# Fitting a helical minibinder to a phage integrase

The target, a phage integrase, posed a problem of mixed chemistry. Its binding site spread methionine, isoleucine, leucine and valine side chains across helices and loops, among polar groups and exposed backbone. A binder on such a surface has to cover the greasy parts without stripping water from polar atoms and leaving them unpartnered. All structures and binding effects described here were computed, not measured.

Target sequence: MGEWKAGNPIAGMRALKYKTPEMGFLQASQIPILLNELDNGRNIHVRLIAEICLTTGCRWGEAENLKGEHVHNNKVTFMNTKGNKPRTIPISAELAKRLPKKQGHLFSSSLKAFRKAVERAGFELPKGQMSHVLRHTFASYFMMNGGNILVLQRILGHASIVDTMKYSHFAPEHLEDAVRLNPLAD

Starting minibinder, 65 residues: SNEEDDERNTMIFIILIYMMMKTGLSLKEMKAILRKDLKIAGLDHLRPKIIRIAKKMYKKWMAQQ

Predicted starting complex, target first:
């Protein structure tokens, strides 16, 4: 534990090596507040869509456009067109039970309702990140909890690992060990 | 600058190598992933350097296990 503070190599690495992307993600305390605001509106689908994003890491549009035939055995299959194969992600039995039971599109357009709920909750998010904030939240916590970066790449459907590596700094302690093993360190 | 970008990307891949070793991948598996990902990322000019680094890091890692 003092390793991060005494001679903190992580700060130097970030200053020298990374363009830190501007990402907004929700703190653990903000998630229940947002979910409550989503329940307070008139849109009956928006909370379900948000929960799918928060628990699978999918993009808002992937959840919003989900079809009933792609939900099976408490798993959701996302049809990804950006050079990636479809990916199948588990969801809780409780969430699966609450999804509409029908063929075709499960949800109506809900992003406007989501934006209004974020506004009512009073959260400041970077401009243009509303549709990705829940995915960023999933990915950040996946890494904070010791998740495998290669597994995250598959979950998020990233063709290039470089895109996934923007979440690497959330992982506990690993950056100090990487610096120790770096054969090019002066 | 291109040199600054190359240094940044090299460090990204050093971190990736460490994460792959920590999950238990072999050197062969890591090299295959690195070659694929460098090409996808448009960073193939860094391939000889990154593969050399991976070999050195793997050797250090295995000596410590």
């Amino acid at each position: 534990m003092g390793e991060w503070k005494a001679g903190n190599p992580i700060a130097g690495m970030r200053a020298l090596k990374y363009k830190t992307p501007e990402m907004g993600f929700l703190q653990a305390s903000q998630i229940p507040i947002l979910l409550n605001e989503l329940d307070n509106g008139r849109n009956i689908h928006v909370r379900l869509i948000a929960e799918i994003c928060l628990t699978t890491g999918c993009r808002w549009g992937e959840a919003e456009n989900l079809k009933g035939e792609h939900v099976h055995n408490n798993k959701v299959t996302f049809m990804n067109t950006k050079g990636n194969k479809p990916r199948t992600i588990p969801i809780s039995a409780e969430l699966a039970k609450r999804l509409p039971k029908k063929q075709g599109h499960l949800f109506s357009s809900s992003l406007k309702a989501f934006r209004k709920a974020v506004e009512r909750a009073g959260f400041e998010l970077p401009k243009g990140q509303m549709s990705h904030v829940l995915r960023h939240t999933f990915a950040s916590y996946f890494m904070m909890n010791g998740g495998n970066i290669l597994v995250l790449q598959r979950i998020l459907g990233h063709a290039s690992i470089v895109d996934t590596m923007k979440y690497s700094h959330f992982a506990p302690e690993h950056l100090e060990d990487a610096v120790r093993l770096n054969p090019l360190a002066d | 600058s291109n040199e600054e970008d190359d240094e940044r990307n090299t460090m990204i891949f050093i971190i990736l190598i460490y994460m792959m070793m920590k999950t238990g991948l072999s050197l062969k598996e890591m090299k295959a992933i690195l070659r694929k990902d460098l090409k996808i990322a448009g960073l193939d000019h860094l391939r000889p350097k990154i593969i050399r680094i991976a070999k050195k890091m793997y050797k250090k890692w295995m000596a410590q296990q």

In the starting model, the binder's helix 1 lay across target residues including I149, I161, M165 and A178. Helix 2 met target S160 and I161, while helix 3 covered target L181 and P183. Each trial made a replacement in the template, meaning the best design up to that point, and was compared with it. Replacements always refer to binder residues.

## Trial 1: I12L

I12L left predicted affinity diminished versus the template. Binder I12, in helix 1, had rested against target M165, whereas the leucine variant could not be placed reliably on the target. The two side chains are equal in size and similarly greasy, so the position of the branch probably mattered. Isoleucine stayed.

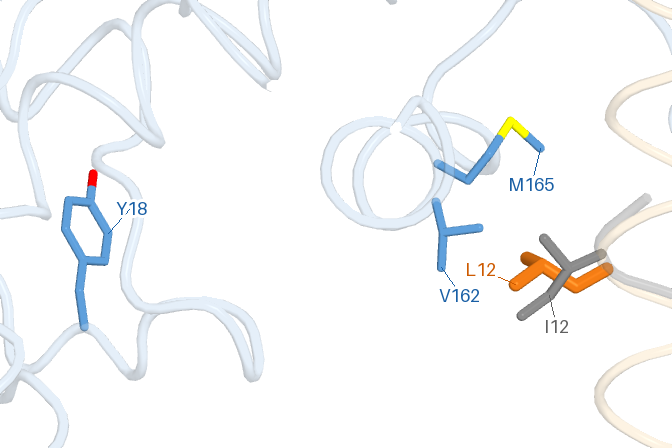
I12L beside target Y18, V162 and M165, with the old side chain in gray, the new one in orange and target residues in blue. Dashes in these pictures mark polar contacts in a single prediction; some don't hold up in repeat predictions, and the text doesn't count them.

## Trial 2: A41S

For the A41S variant, binding was expected to be weaker than the template's. Binder A41, in helix 2, only grazed target S160 and V162, and serine gave no dependable bound structure. A hydroxyl may have been costly to shield from water there, though such faint contacts explained little. Alanine was kept.

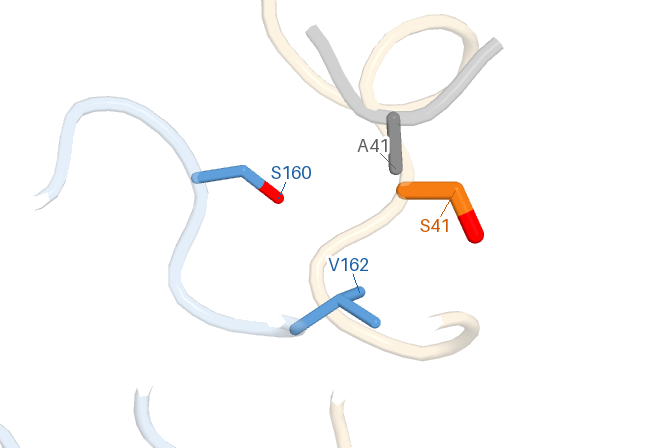
A41S near target S160 and V162, with the variant laid onto the earlier design's pose.

## Trial 3: I12W

Judged against the template, the I12W variant's modelled hold on the target was looser. The contact between binder I12 and target M165 gave way to an uncertain arrangement. Since both leucine and the much larger tryptophan fell short, this helix 1 position seemed to favor isoleucine's compact, beta-branched shape, which was retained.

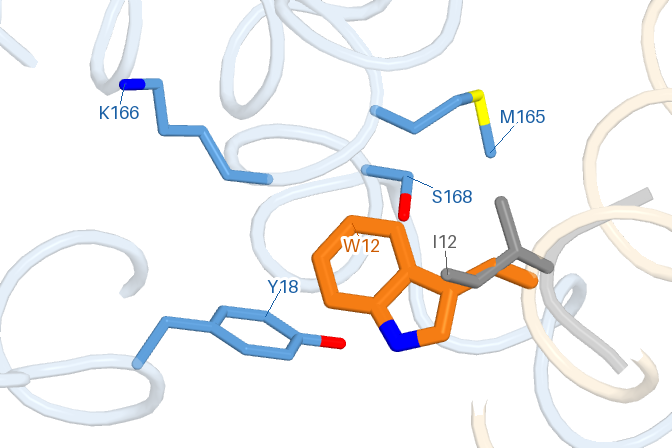
I12W with target Y18, M165, K166 and S168.

## Trial 4: M19T

Following M19T, predicted affinity decreased relative to the template. Binder M19 reached from helix 1 to I149 and S168, both in target helices, but the threonine variant had no well-defined placement. Threonine is short and polar, and probably could not reproduce methionine's long nonpolar reach. The template was unchanged.

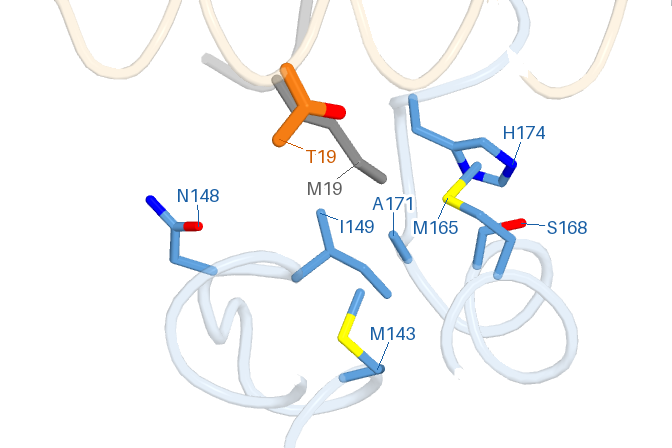
M19T among target residues including M143, I149, M165 and S168.

## Trial 5: K56E

Under K56E, predicted binding was essentially unaffected. Binder K56, in helix 3, lay against P183 in a target loop, and glutamate did the same. Tolerance of a charge reversal suggested that the contact relied on the methylene groups common to both side chains. With no clear gain, lysine stayed.

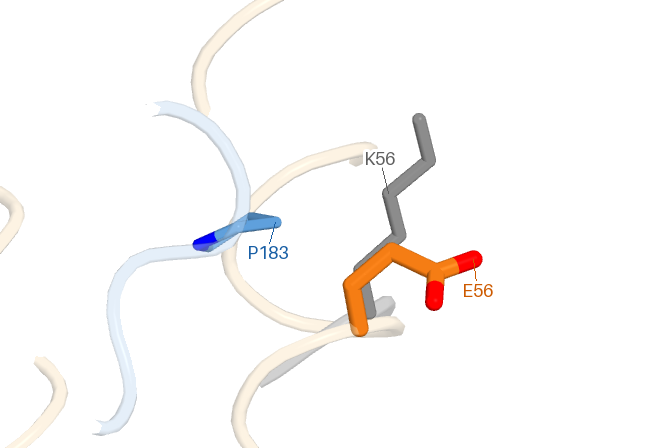
K56E next to target P183.

## Trial 6: I15Y

I15Y diminished computed affinity versus the template. Binder I15, in helix 1, had touched target M165 and L175, while the tyrosine variant yielded no trustworthy complex. A broad, rigid ring may have been harder to accommodate there than an aliphatic chain. The replacement was dropped.

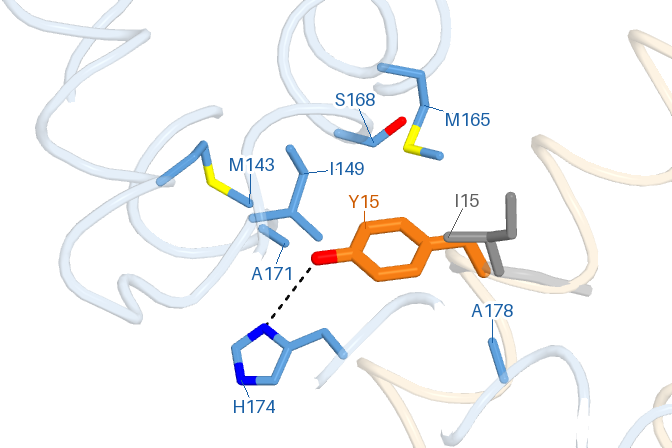
I15Y with nearby target residues including M165, S168, H174 and A178.

## Trial 7: M19H

The M19H variant was expected to bind more weakly than the template. Methionine's contacts from helix 1 to target I149 and S168 had no reliable counterpart in the new model. Histidine offers more bulk than threonine, but its polar, rigid ring was presumably a poor substitute for a pliable thioether chain. Methionine remained.

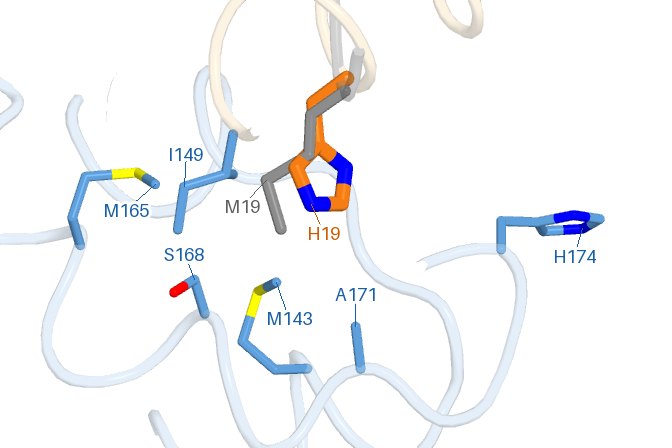
H19 and M19 of the binder (M19H) near target I149, M165, S168 and H174.

## Trial 8: M19A

Against the template, the M19A variant's predicted hold was looser. Alanine removed most of the side chain that had reached target I149 and S168, and the binder's placement became doubtful. Because alanine adds neither bulk nor polarity, the loss suggested that methionine's packing was itself valuable. The starting design was still the template.

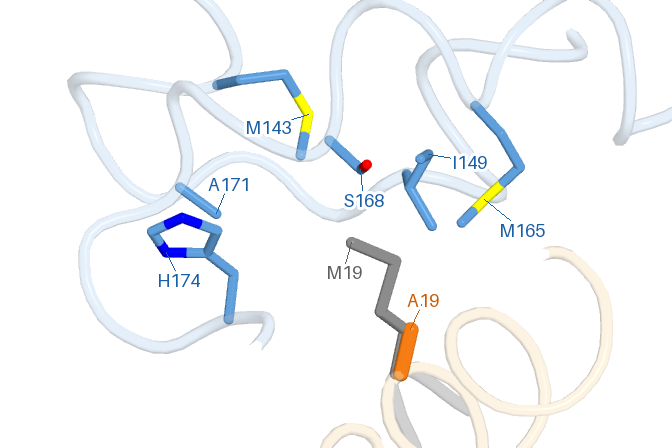
M19A facing target M143, I149, M165 and S168.

## Trial 9: T23H

With T23H, predicted affinity increased over the template's. Binder T23, in helix 1, sat against target N148, in a loop that also holds G146 and G147. Histidine kept the same partner, so the contacts alone did not explain the gain. Its flat, polar ring may have covered the asparagine amide more fully. T23H was carried forward.

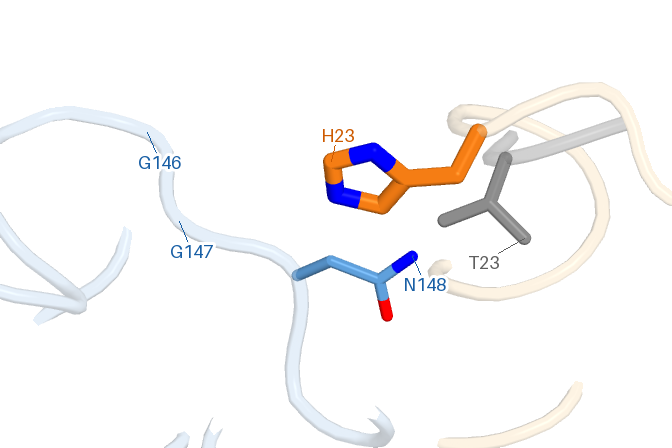
T23H beside target G146, G147 and N148.

## Trial 10: I40F

Under I40F, modelled binding was far worse than the new template's. Binder I40, in helix 2, had leaned on target loop residue S160, and phenylalanine left the complex unresolved. A serine offers little surface for an aromatic ring, and the extra bulk may have crowded the loop. Isoleucine was kept.

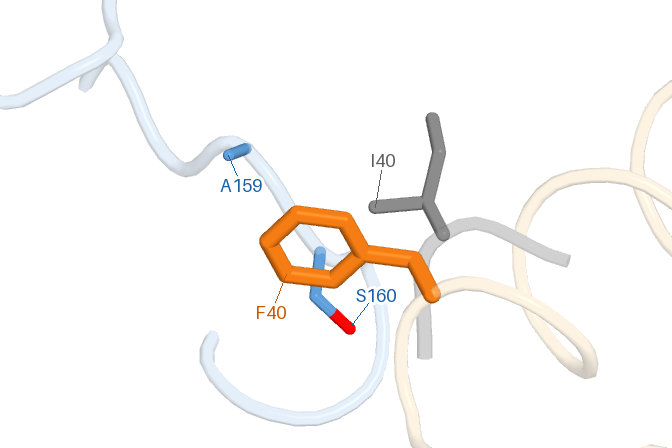
I40F alongside target A159 and S160.

## Trial 11: H23E

H23E left predicted affinity greatly diminished versus the template. Binder H23 had rested on target N148, but no convincing bound arrangement emerged with glutamate. The replacement exchanged a largely neutral ring for a strongly hydrated carboxylate, which may have been costly to press against this loop. Histidine stayed.

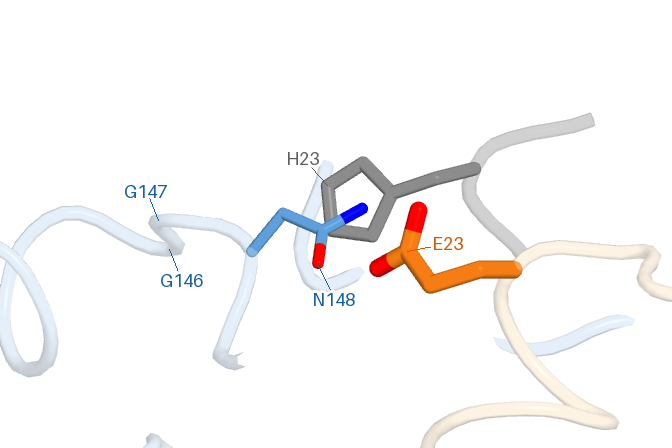
H23E near target G146, G147 and N148.

## Trial 12: H23R

For the H23R variant, binding was expected to be far weaker than the template's. In place of histidine's contact with target N148, arginine gave only an uncertain placement. With both charges faring badly, simple electrostatic attraction seemed an unlikely explanation for this position's preference, and a compact, mostly uncharged ring a likelier one. The template kept H23.

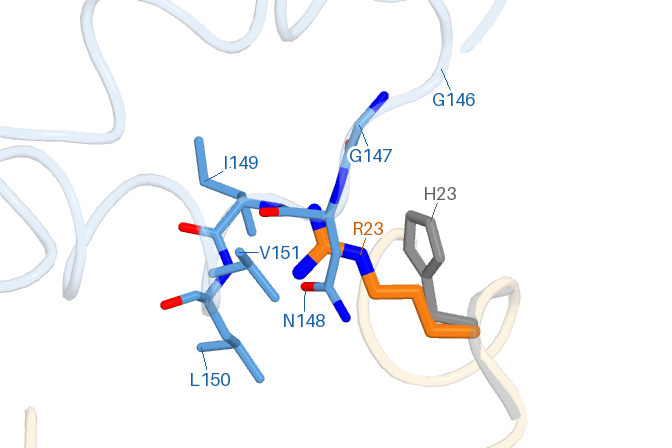
H23R by target G146 through V151, with the variant laid onto the earlier design's pose.

## Trial 13: Y18F

Judged against the template, the Y18F variant's computed hold was neither clearly firmer nor looser. Binder Y18, in helix 1, contacted target H174, D177, A178 and L181 and hydrogen-bonded to D177. Phenylalanine lost that bond and exchanged target H174 for E173, but preserved the other packing. The ring therefore appeared to matter more than its hydroxyl. Tyrosine was retained.

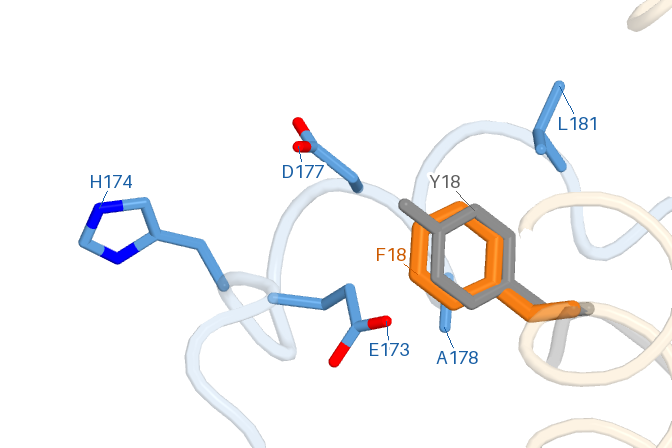
Y18F among target E173, H174, D177, A178 and L181.

## Trial 14: I15K

Following I15K, predicted affinity increased with the template as reference. In this template, binder I15 touched target M13 and M165, whereas lysine lay against target M165 and S168. Lysine's flexible methylene chain can pack like a hydrophobic residue while its amine stays hydrated, which may have suited this partly polar spot on helix 1. No salt bridge appeared to account for the gain. The template became T23H+I15K.

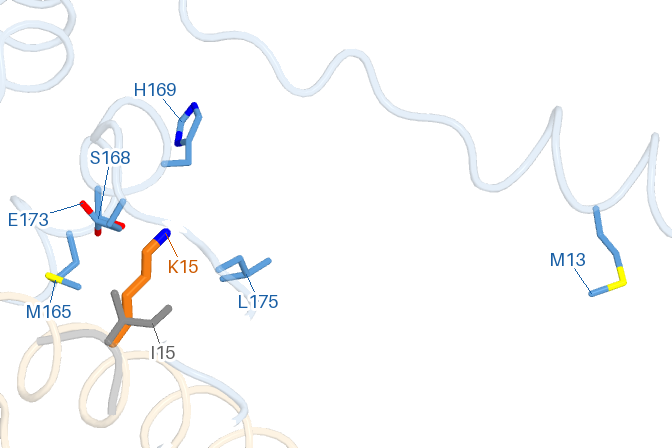
I15K with target residues including M13, M165, S168 and E173.

## Trial 15: M19K

Under M19K, predicted binding was far worse. Binder M19 had nestled against target I149, M165 and S168, and the lysine variant could not be positioned with any certainty. Lysine has comparable reach and flexibility, so burying its charge was the likely penalty. Together with threonine, histidine and alanine, it pointed to a need for both length and nonpolar character. Methionine stayed.

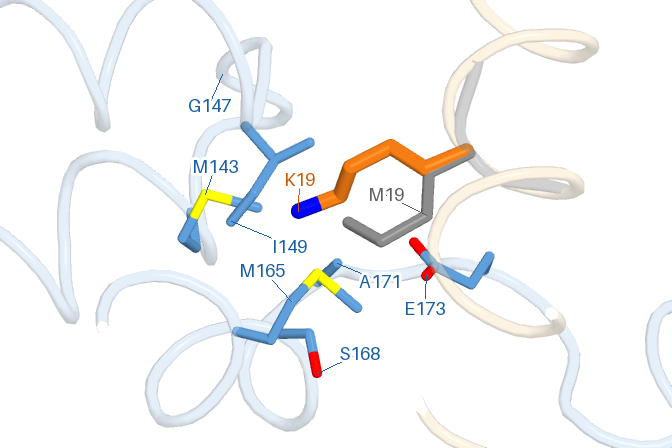
M19K near target M143, I149, M165 and S168, with the variant laid onto the earlier design's pose.

## Trial 16: D37E

D37E greatly improved predicted affinity over the template. Binder D37, in helix 2, had simply rested against target I161. Glutamate kept that contact and added hydrogen bonds to target Q153 and the backbone of I161. Its extra methylene probably brought the same negative charge within reach of donors that aspartate missed. Elsewhere, binder Y18 lost a contact with target E173. The template became T23H+I15K+D37E.

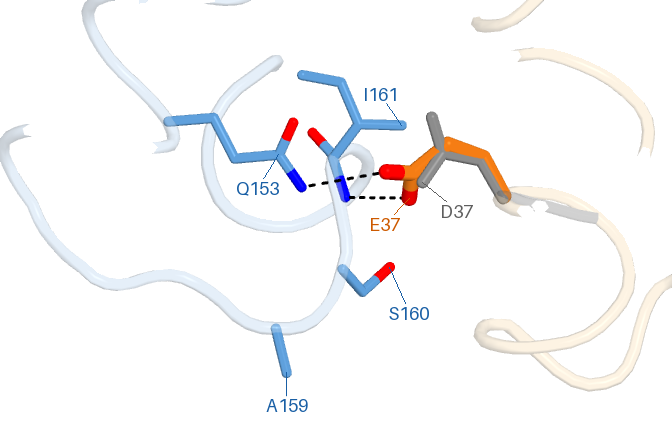
D37E with target Q153, A159, S160 and I161, the old binder laid onto the new pose.

## Trial 17: K22A

For the K22A variant, binding was expected to be on par with the template's. Binder K22, in helix 1, had no persistent partner on the target, and alanine merely brushed target E173. The lysine apparently contributed little, despite having an acidic residue nearby. The replacement was not adopted.

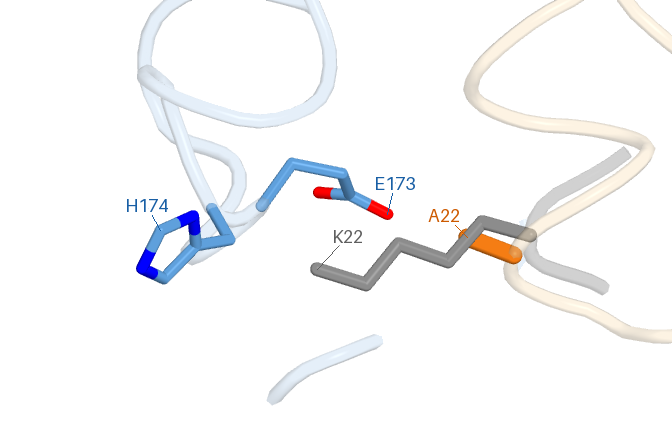
K22A near target E173 and H174.

## Trial 18: K15F

Compared with the template, the K15F variant's modelled hold was far looser. Here binder K15 contacted target M13 and M165, while phenylalanine met target M165, S168 and L175. Neighbors in helix 1 changed too: binder I14 gained target N182, binder L16 traded target M165 for L150, and binder M19 lost target S168. The ring may have disturbed the seating of the helix, consistent with tyrosine's poor showing at this position. Lysine was kept.

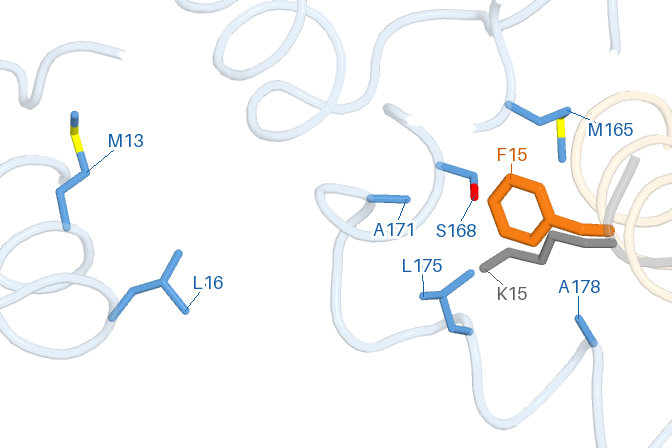
K15F among target residues including M13, M165, S168 and L175.

## The resulting design

The best design overall was T23H+I15K+D37E, predicted to bind far better than the start and modelled with a well-defined interface.

Final sequence: SNEEDDERNTMIFIKLIYMMMKHGLSLKEMKAILRKELKIAGLDHLRPKIIRIAKKMYKKWMAQQ

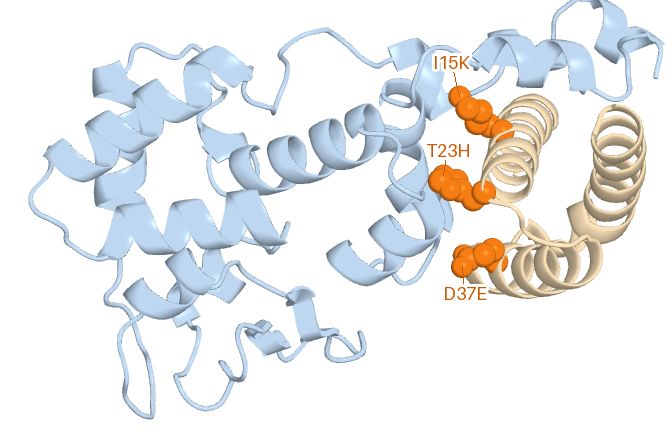
The whole final complex, with the target in pale blue, the binder in pale orange and the side chains changed by T23H+I15K+D37E as orange spheres.

## What this target wants from a binder

The predictions favored a closely fitted nonpolar core on helix 1, with isoleucine at binder position 12 against target M165 and methionine at 19 reaching target I149 and S168. At binder position 18, either tyrosine or phenylalanine served against target A178 and L181. Binder F13, L16, M20 and I33 covered the target's L150, I161, V162 and M165 region, and binder I53, M57 and W61 covered target L181 and P183, although none of these positions was varied.

Around that core, the models favored polar side chains of suitable shape and reach: glutamate at binder position 37 for target Q153 and the I161 backbone, histidine at 23 against target N148, and flexible lysine at 15 beside target M165. Binder positions 22 and 56 tolerated the replacements tried.

On the binder, the predictions argued against leucine or tryptophan at 12, aromatic rings at 15 or 40, short, polar or charged residues at 19, long charged residues at 23, and serine at 41.